# Mutating a minibinder against a Zymomonas RpiR family regulator

The target is an RpiR family transcriptional regulator from Zymomonas, or possibly one domain of it: MKAHKVKKDTSNLAILIHQASENFTQAERRIAQILFASDMMAGLETVAKLGAKAKVSGPTVLRFVSKLGFSSFPEFQASLRGELYQKLIYNTPQNQDDTANHVSDRPAVASVLQEADSFFENCMHRTLQQINACELEDVTELLADCSRNVYIVGNHLTHPIAELFWYQLHRLRPRTHLVQNNAFTPYEQLIDSGRRDILLLFDICHYQEDIALLAEQAHQRRTTIILITDPKLSPVSRLAHHVLTCDFTLFTSHESLVPCLVMVELLAASLEKKLGADALIRQQNIEKAEQDLKEKHLFPRPPQN

The starting design is a minibinder of 79 residues: MSRWERRVESLLEYFPDSEWIREVLKTVDYDEMREILLENYGEERLKKLVEFVKKRYPDLDDDEVEIAILLIYFVVSPN

Predicted complex (target, then binder):
Amino acid sequence: MKAHKVKKDTSNLAILIHQASENFTQAERRIAQILFASDMMAGLETVAKLGAKAKVSGPTVLRFVSKLGFSSFPEFQASLRGELYQKLIYNTPQNQDDTANHVSDRPAVASVLQEADSFFENCMHRTLQQINACELEDVTELLADCSRNVYIVGNHLTHPIAELFWYQLHRLRPRTHLVQNNAFTPYEQLIDSGRRDILLLFDICHYQEDIALLAEQAHQRRTTIILITDPKLSPVSRLAHHVLTCDFTLFTSHESLVPCLVMVELLAASLEKKLGADALIRQQNIEKAEQDLKEKHLFPRPPQN
Amino acid sequence: MSRWERRVESLLEYFPDSEWIREVLKTVDYDEMREILLENYGEERLKKLVEFVKKRYPDLDDDEVEIAILLIYFVVSPN
């Protein structure tokens, strides 16, 4: 077998299917259901066999893949295989029994450090490898339009990441808002959002109803929705204009937010590069404002200009 | 029934007419596969998996080896 190179910018087929689903016929929805139920494995079959499983014709399968943006079934399969190879190359395998995820002979500190080296290297690499460069560029362009309000929200797990991202964005551009996820009234914080504004959501692993309701509110207000999620895709993905995935995995017994941190730092760096001098000017203005307040507090005098 | 066994049965529902797939999924040493995955990553991981499958199933062509690797990986993969 030829050595396959892992595609750097592989599309996420589940995202494509979710986003096209409003335009599916009943027959095309059956194909999508079979693909999701099999974790995409049914897509490795021939056109005829996939059609038979979904109780649709071969031409219907071809129309389905055309609606996803592929010119042929072989092109669809190449994309699917590339996506699966990316997971194969870098993902950590599971134990035979689910309870074996709780290691019975708890490793010593040295053993944990050894496992950490492999784990974090792999999860950071997988996250970077599955990023679509065009999608990242589109998200960066949206964030660089400083006339837009950006609302950032996470669930109970990802709120610390949302807060970190807000801090980074606030220093780069104006009109950034951290939505408080610890209040039952997050909807009031979005009441003034509109079609020129952005809702950026972190919805990973434990998909919360509150996050889904915020996305529905933003959808009704025609607000642009950017979703950061895991590979199993939050239900919010159907409403999102842009989806970025973090390769979410467990380290020992807890969910690791390292992939989300990689994504956040990548977005901030991409935005800083895009904004250039404007970001520098903002940082200088923040510094000057702090210095002016310090001088008034310690040595009060009127501003010179 | 173990998690791996449940996944094998689930996969076989989607490949009912492929006797070679059934043989592979029912006879492969998943513990050895898992060890290869834990000890390797990147292109070296893929190379080791190809060697593993070709050694065990020498009659499979290159396309069948590729499919076999992906299906076996699915059984041992995370959620």

The site on the target includes a largely helical patch around Met41, a helix running through Arg81, Tyr85 and Leu88, and the following loop around Pro93. The binder's first helix lies against the patch, its fourth against the target helix and its third against the loop, while its fifth reaches all three. Every structure and binding outcome here is predicted by computation rather than measured. Each mutant is made from, and compared with, the baseline, meaning the best design so far.

1. Mutating arginine 3 to tyrosine and tyrosine 14 to serine is expected to impair binding severely. In the baseline, binder Arg3 forms a salt bridge with target Asp98 and a backbone hydrogen bond with target Gln96, while binder Tyr14 rests against the target's Ile34, Ala37, Ser38 and Lys53. The mutant cannot be placed reliably. Losing either the charge or the broad ring could be responsible, and neither mutation is kept.

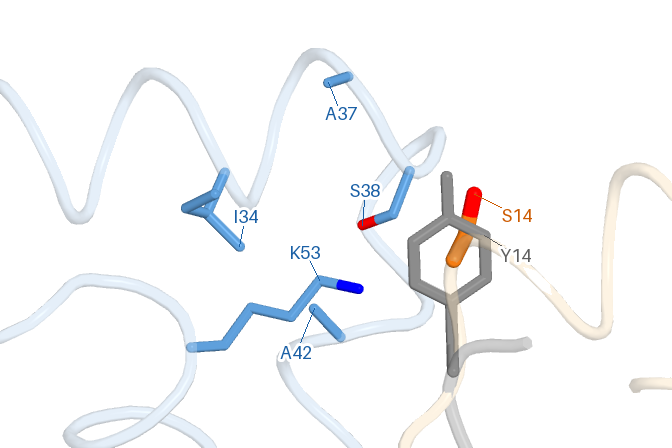
Binder tyrosine 14 to serine, with the old side chain gray, the new one orange, and target Ile34, Ala37, Ser38, Ala42 and Lys53 blue. Each close-up shows one of several predicted models, with close polar atoms joined by dashes; only those that persist from model to model count as bonds in the text.

2. Against the baseline, leucine 46 to tyrosine is predicted to make a better binder. Leucine at this position in the fourth helix touches target Tyr85, whereas tyrosine reaches target Leu88 as well. The larger ring seems to cover the target helix more fully, although binder Glu66 and Leu70 stop packing against target Tyr85. Binder Phe15 also trades target Met41 for Leu44. This mutant becomes the baseline.

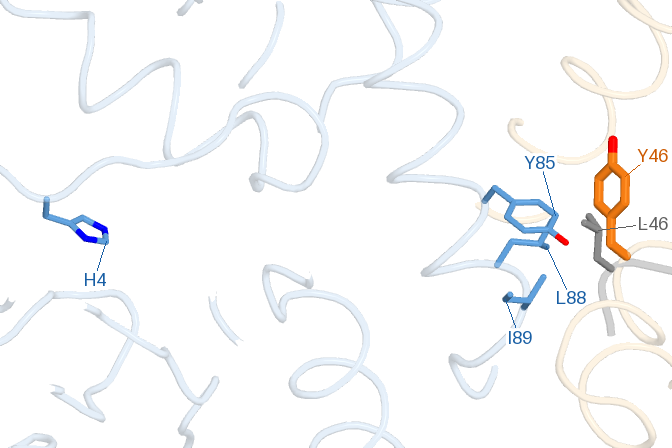
Binder leucine 46 to tyrosine, beside target His4, Tyr85, Leu88 and Ile89.

3. Arginine 45 to tyrosine with valine 76 to methionine is computed to weaken binding. Binder Arg45 hydrogen bonds to the target backbone at Leu88, Ile89 and Asn91, and tyrosine keeps only the bond to Leu88. Binder Val76 lies against target Pro93 and pairs with the backbone of target Gln94, but the binder shifts and the methionine meets target Leu233 instead. Either mutation could loosen the hold on the target loop, and both are dropped.

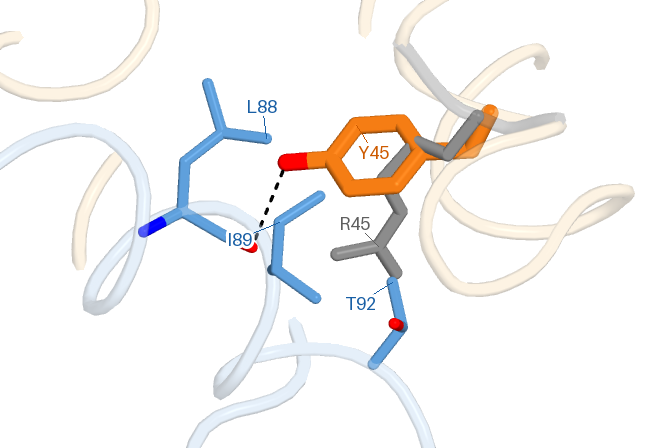
Binder arginine 45 to tyrosine, with the baseline superposed on the mutant, near target Leu88, Ile89 and Thr92.

4. Tyrosine 73 to lysine is expected to make little difference to binding. In the binder's fifth helix, the tyrosine contacts target Lys87 and Leu88 and hydrogen bonds to the Lys87 backbone and to Asn91. Lysine retains only the Leu88 contact. Those hydrogen bonds may be worth little, or gains elsewhere, such as a bond from binder Ser18 to target Lys49, may compensate. The baseline stands.

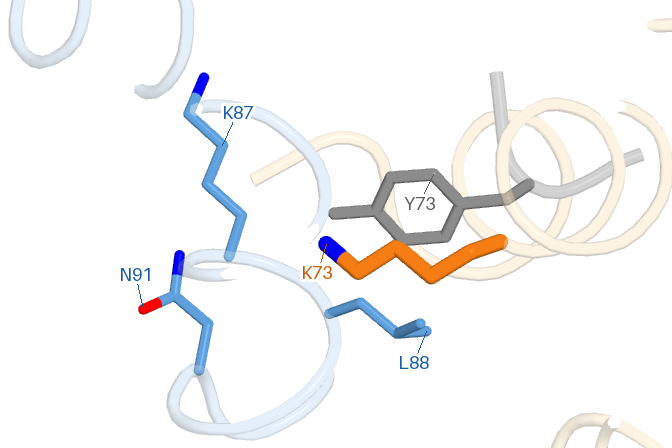
Binder tyrosine 73 to lysine, beside target Lys87, Leu88 and Asn91.

5. Arginine 45 to tryptophan with leucine 71 to isoleucine is predicted to leave a far poorer binder than the baseline. No dependable pose emerges. Tryptophan cannot reproduce arginine's spread of hydrogen bonds to the target backbone, while binder Leu71 only grazes target Met41 and Leu44. That makes position 45 the likelier cause, though the pair does not separate them. Neither mutation is kept.

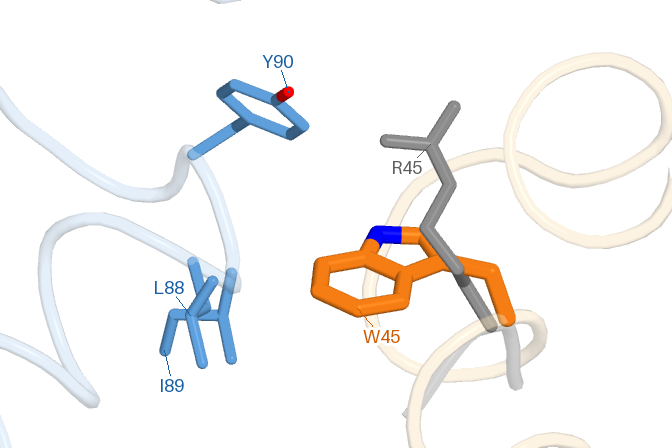
Binder arginine 45 to tryptophan, with the two binders superposed, near target Leu88, Ile89 and Tyr90.

6. For leucine 70 to glutamate, the computed result is much weaker binding. Binder Leu70 sits in the middle of the fifth helix against target Leu44, Arg81 and Leu84, and the mutant finds no convincing position on the target. Burying a carboxylate between leucines probably costs more than pairing with the nearby arginine could repay. Leucine stays.

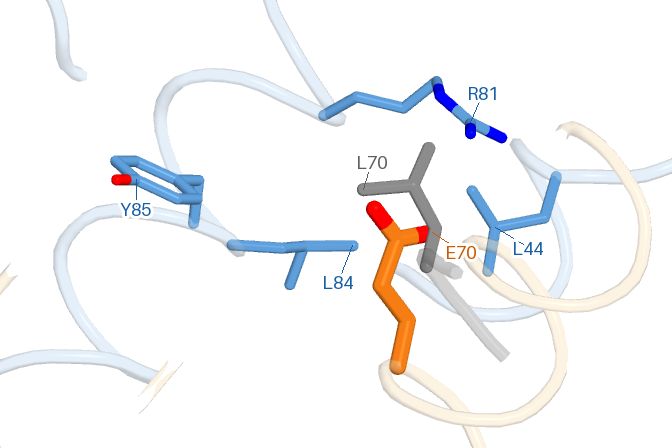
Binder leucine 70 to glutamate, among target Leu44, Arg81, Leu84 and Tyr85.

7. Tyrosine 73 to phenylalanine with phenylalanine 74 to tryptophan is predicted to improve binding. Binder Phe73 gives up the hydroxyl and its hydrogen bonds but lies against target Lys87, Leu88 and Asn91. Binder Trp74 preserves the packing against target Asp39 and Met41 and adds a hydrogen bond to Asp39, since its ring carries an NH that phenylalanine lacks. That bond is a plausible source of the gain, but neither mutation is tested alone. Both enter the baseline.

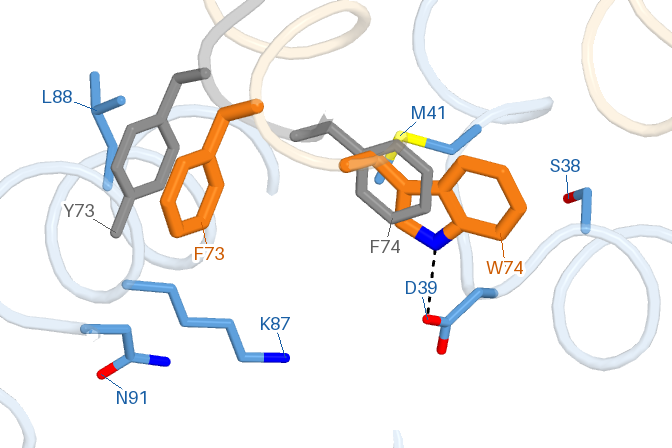
Binder tyrosine 73 to phenylalanine and phenylalanine 74 to tryptophan, with target Asp39, Met41, Lys87, Leu88 and Asn91.

8. Against the baseline, isoleucine 69 to valine with leucine 70 to proline is predicted to give a poorer binder. The shorter valine only brushes target Leu88, which isoleucine packs against. Proline still touches target Leu44 and Leu84, but binder Asp63 and Ile67 lose their contacts with target Arg81, including a salt bridge. Proline lacks the backbone NH that a helix relies on, so it may distort this stretch. The pair is set aside.

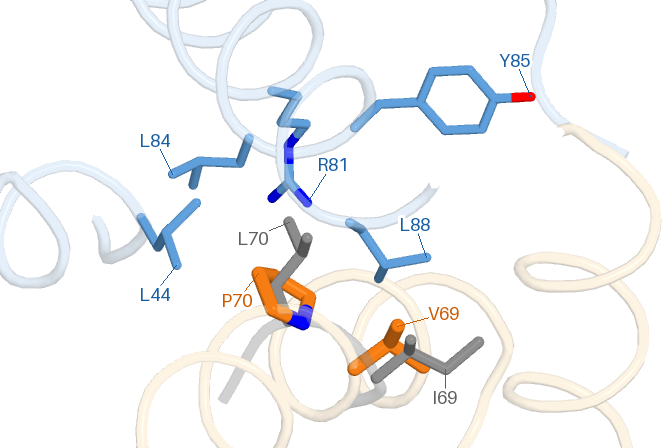
Binder isoleucine 69 to valine and leucine 70 to proline, with target Leu44, Arg81, Leu84 and Leu88.

9. Leucine 37 to valine with arginine 45 to glutamate is computed to weaken binding greatly. Binder Leu37 rests on target Pro93, whereas valine, in a shifted pose, scarcely reaches target Thr92. Glutamate makes no lasting contact, which fits its inability to donate hydrogen bonds to the target's backbone carbonyls as arginine does. Both losses may contribute, and the baseline is unchanged.

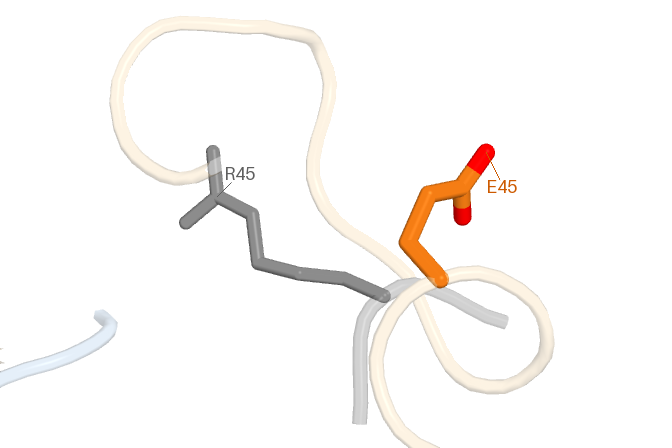
Binder arginine 45 to glutamate, with the baseline superposed on the mutant.

10. Glycine 42 to serine with arginine 45 to serine is expected to impair binding severely. Binder Gly42, in the loop before the fourth helix, bonds backbone to backbone with target Ile89, and binder Arg45 bonds to the target backbone on either side. Neither serine holds a contact, and the binder moves. Serine is presumably too short to replace arginine, and it may also crowd the place where glycine fits. Both are discarded.

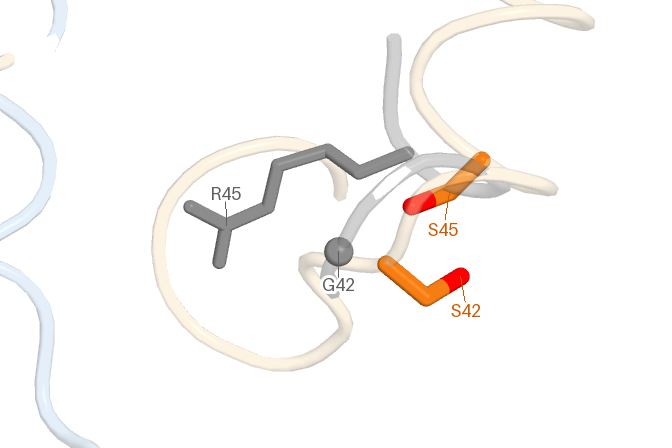
Binder glycine 42 to serine and arginine 45 to serine, with the two binders superposed.

11. Isoleucine 69 to tyrosine with phenylalanine 73 to isoleucine is predicted to leave a far poorer binder than the baseline. Binder position 69 switches from target Leu88 to Tyr85, while position 73 keeps target Leu88 but loses Lys87 and Asn91. The pose changes, bringing the binder's N-terminal end to target Arg238 and Val243. Added bulk at 69, the missing ring at 73, or both may spoil the fit, and neither is kept.

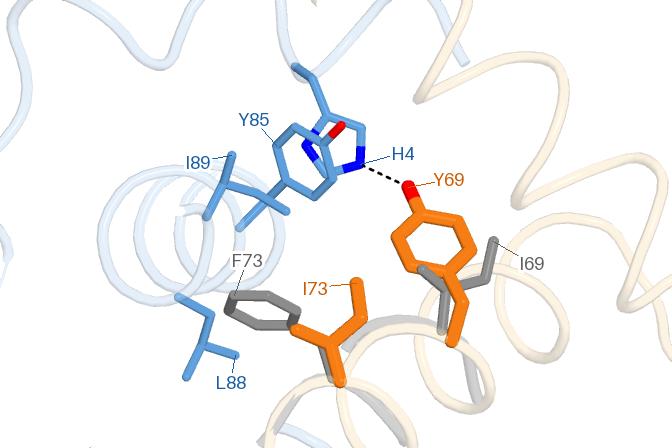
Binder isoleucine 69 to tyrosine and phenylalanine 73 to isoleucine, shown superposed near target His4, Tyr85, Leu88 and Ile89.

12. For tryptophan 4 to leucine with leucine 71 to phenylalanine, the computed result is weaker binding. Binder Trp4 lies against target Gln96, which the smaller leucine hardly reaches. Phenylalanine at 71 meets the same target residues as before, Met41 and Leu44, so its extra bulk finds no new partner. The contacts do not settle which mutation is responsible, and the baseline stands.

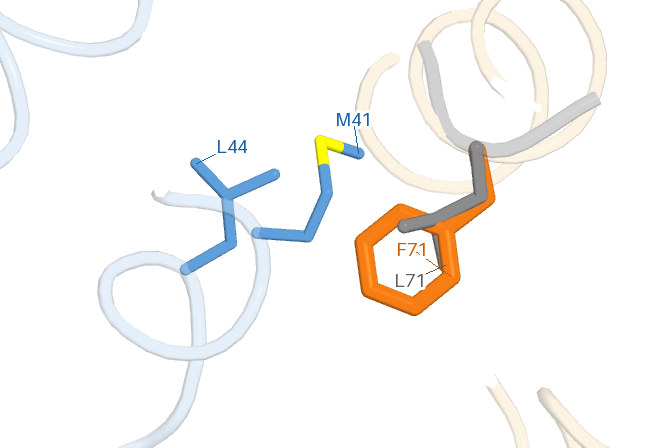
Binder leucine 71 to phenylalanine, with the two binders superposed, beside target Met41 and Leu44.

13. Leucine 49 to proline with proline 78 to alanine is expected to impair binding. Binder Leu49 packs against target Leu88, and proline loses that contact and may also bend the fourth helix. Near the binder's C-terminus, alanine settles against target Gln94, which the original proline only skims. Position 49 therefore looks the likelier cause, though it is not isolated. Neither mutation is carried forward.

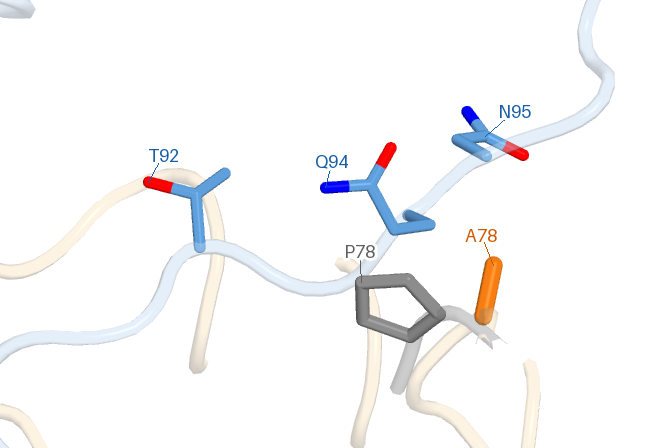
Binder proline 78 to alanine, near target Thr92, Gln94 and Asn95.

14. Against the baseline, arginine 45 to threonine is predicted to make a far poorer binder. The hydrogen bonds to the target backbone at Leu88 and Asn91 disappear, along with the packing against Ile89, and the displaced binder's threonine touches only target Thr92. This single mutation isolates position 45. Together with the earlier replacements, it suggests that the site needs arginine's combination of reach and hydrogen bond donors. Arginine stays.

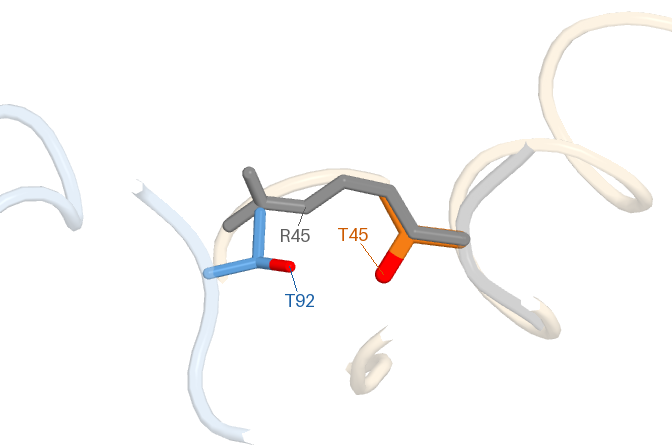
Binder arginine 45 to threonine, with the two binders superposed, beside target Thr92.

15. Glycine 42 to valine is computed to weaken binding. Valine touches target Tyr90, but the backbone hydrogen bond to target Ile89 is lost and the binder changes position. Having no side chain probably lets glycine bring this loop close to the target, which would also fit the serine mutant. Glycine is retained.

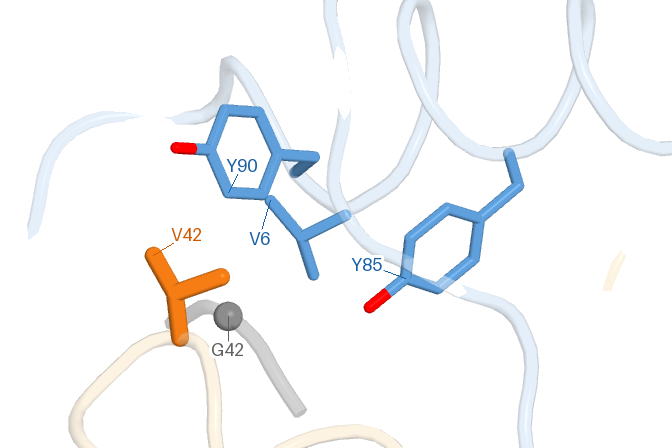
Binder glycine 42 to valine, with the two binders superposed, near target Val6, Tyr85 and Tyr90.

16. Leucine 37 to isoleucine with isoleucine 69 to valine is expected to improve binding. Binder Ile37 keeps the contact with target Pro93, while binder Val69 draws back from target Leu88. Elsewhere, binder Arg45 gains packing against target Leu88 and binder Leu70 against target Arg81, as the binder's N-terminal end loses contacts with target Gln94 and Gln96. These exchanges do not clearly explain the gain. Valine's presence here does suggest that proline was the problem in mutant 8. Both mutations join the baseline.

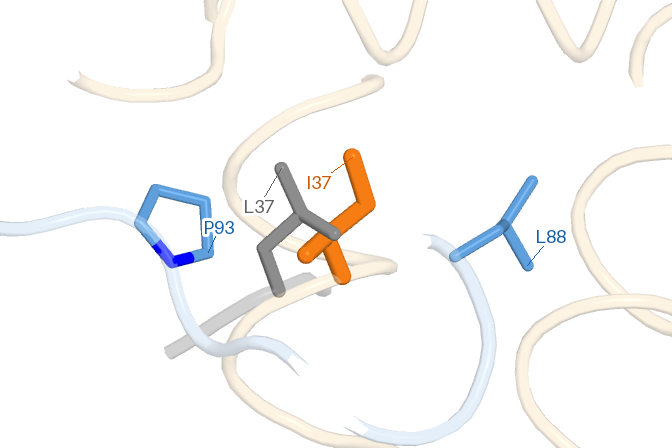
Binder leucine 37 to isoleucine, with target Leu88 and Pro93.

The best design overall is mutant 16: MSRWERRVESLLEYFPDSEWIREVLKTVDYDEMREIILENYGEERYKKLVEFVKKRYPDLDDDEVEIAVLLIFWVVSPN

It carries leucine 37 to isoleucine, leucine 46 to tyrosine, isoleucine 69 to valine, tyrosine 73 to phenylalanine and phenylalanine 74 to tryptophan. It is predicted to bind far better than the starting design, and its interface is modelled with confidence.

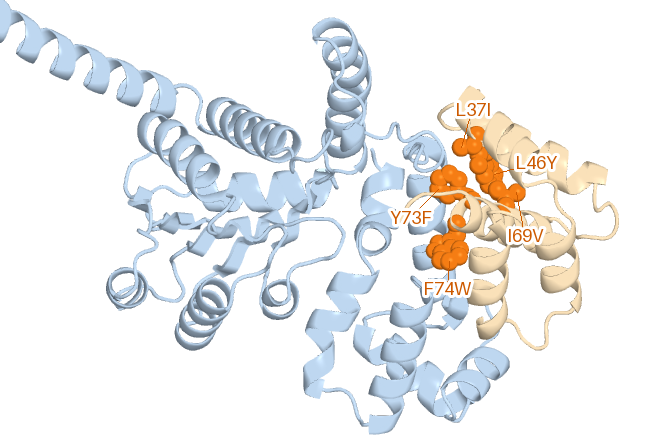
The final complex, with the target pale blue, the binder pale orange and the side chains that differ from the start as orange spheres.

The predictions favor a binder that grips the target backbone from Leu88 to Asn91, where helix gives way to loop. That means arginine at binder position 45 to donate hydrogen bonds, and glycine at 42 to allow a close approach. Around target Tyr85 and Leu88 they favor broad, mostly nonpolar cover from binder Tyr46, Leu49 and Phe73. The hydroxyl at 73 appears dispensable, and a small aliphatic residue is enough at 69.

On the neighboring surface, the favored binder sets Leu70 against target Arg81 and Leu84, Leu71 against target Met41 and Leu44, and Trp74 where it can both pack and hydrogen bond to target Asp39. It also keeps the ring of Tyr14 near target Ala37, its own Ile37 on target Pro93, and the acidic Asp63 and Glu66 beside target Arg81. Of these, only position 70 is mutated alone, and the acidic pair is never varied.

The predictions argue against replacing binder Arg45, adding a side chain at 42 or burying an acid at 70. Less directly, they also disfavor a bulky ring at 69 and proline within the helices that face the target.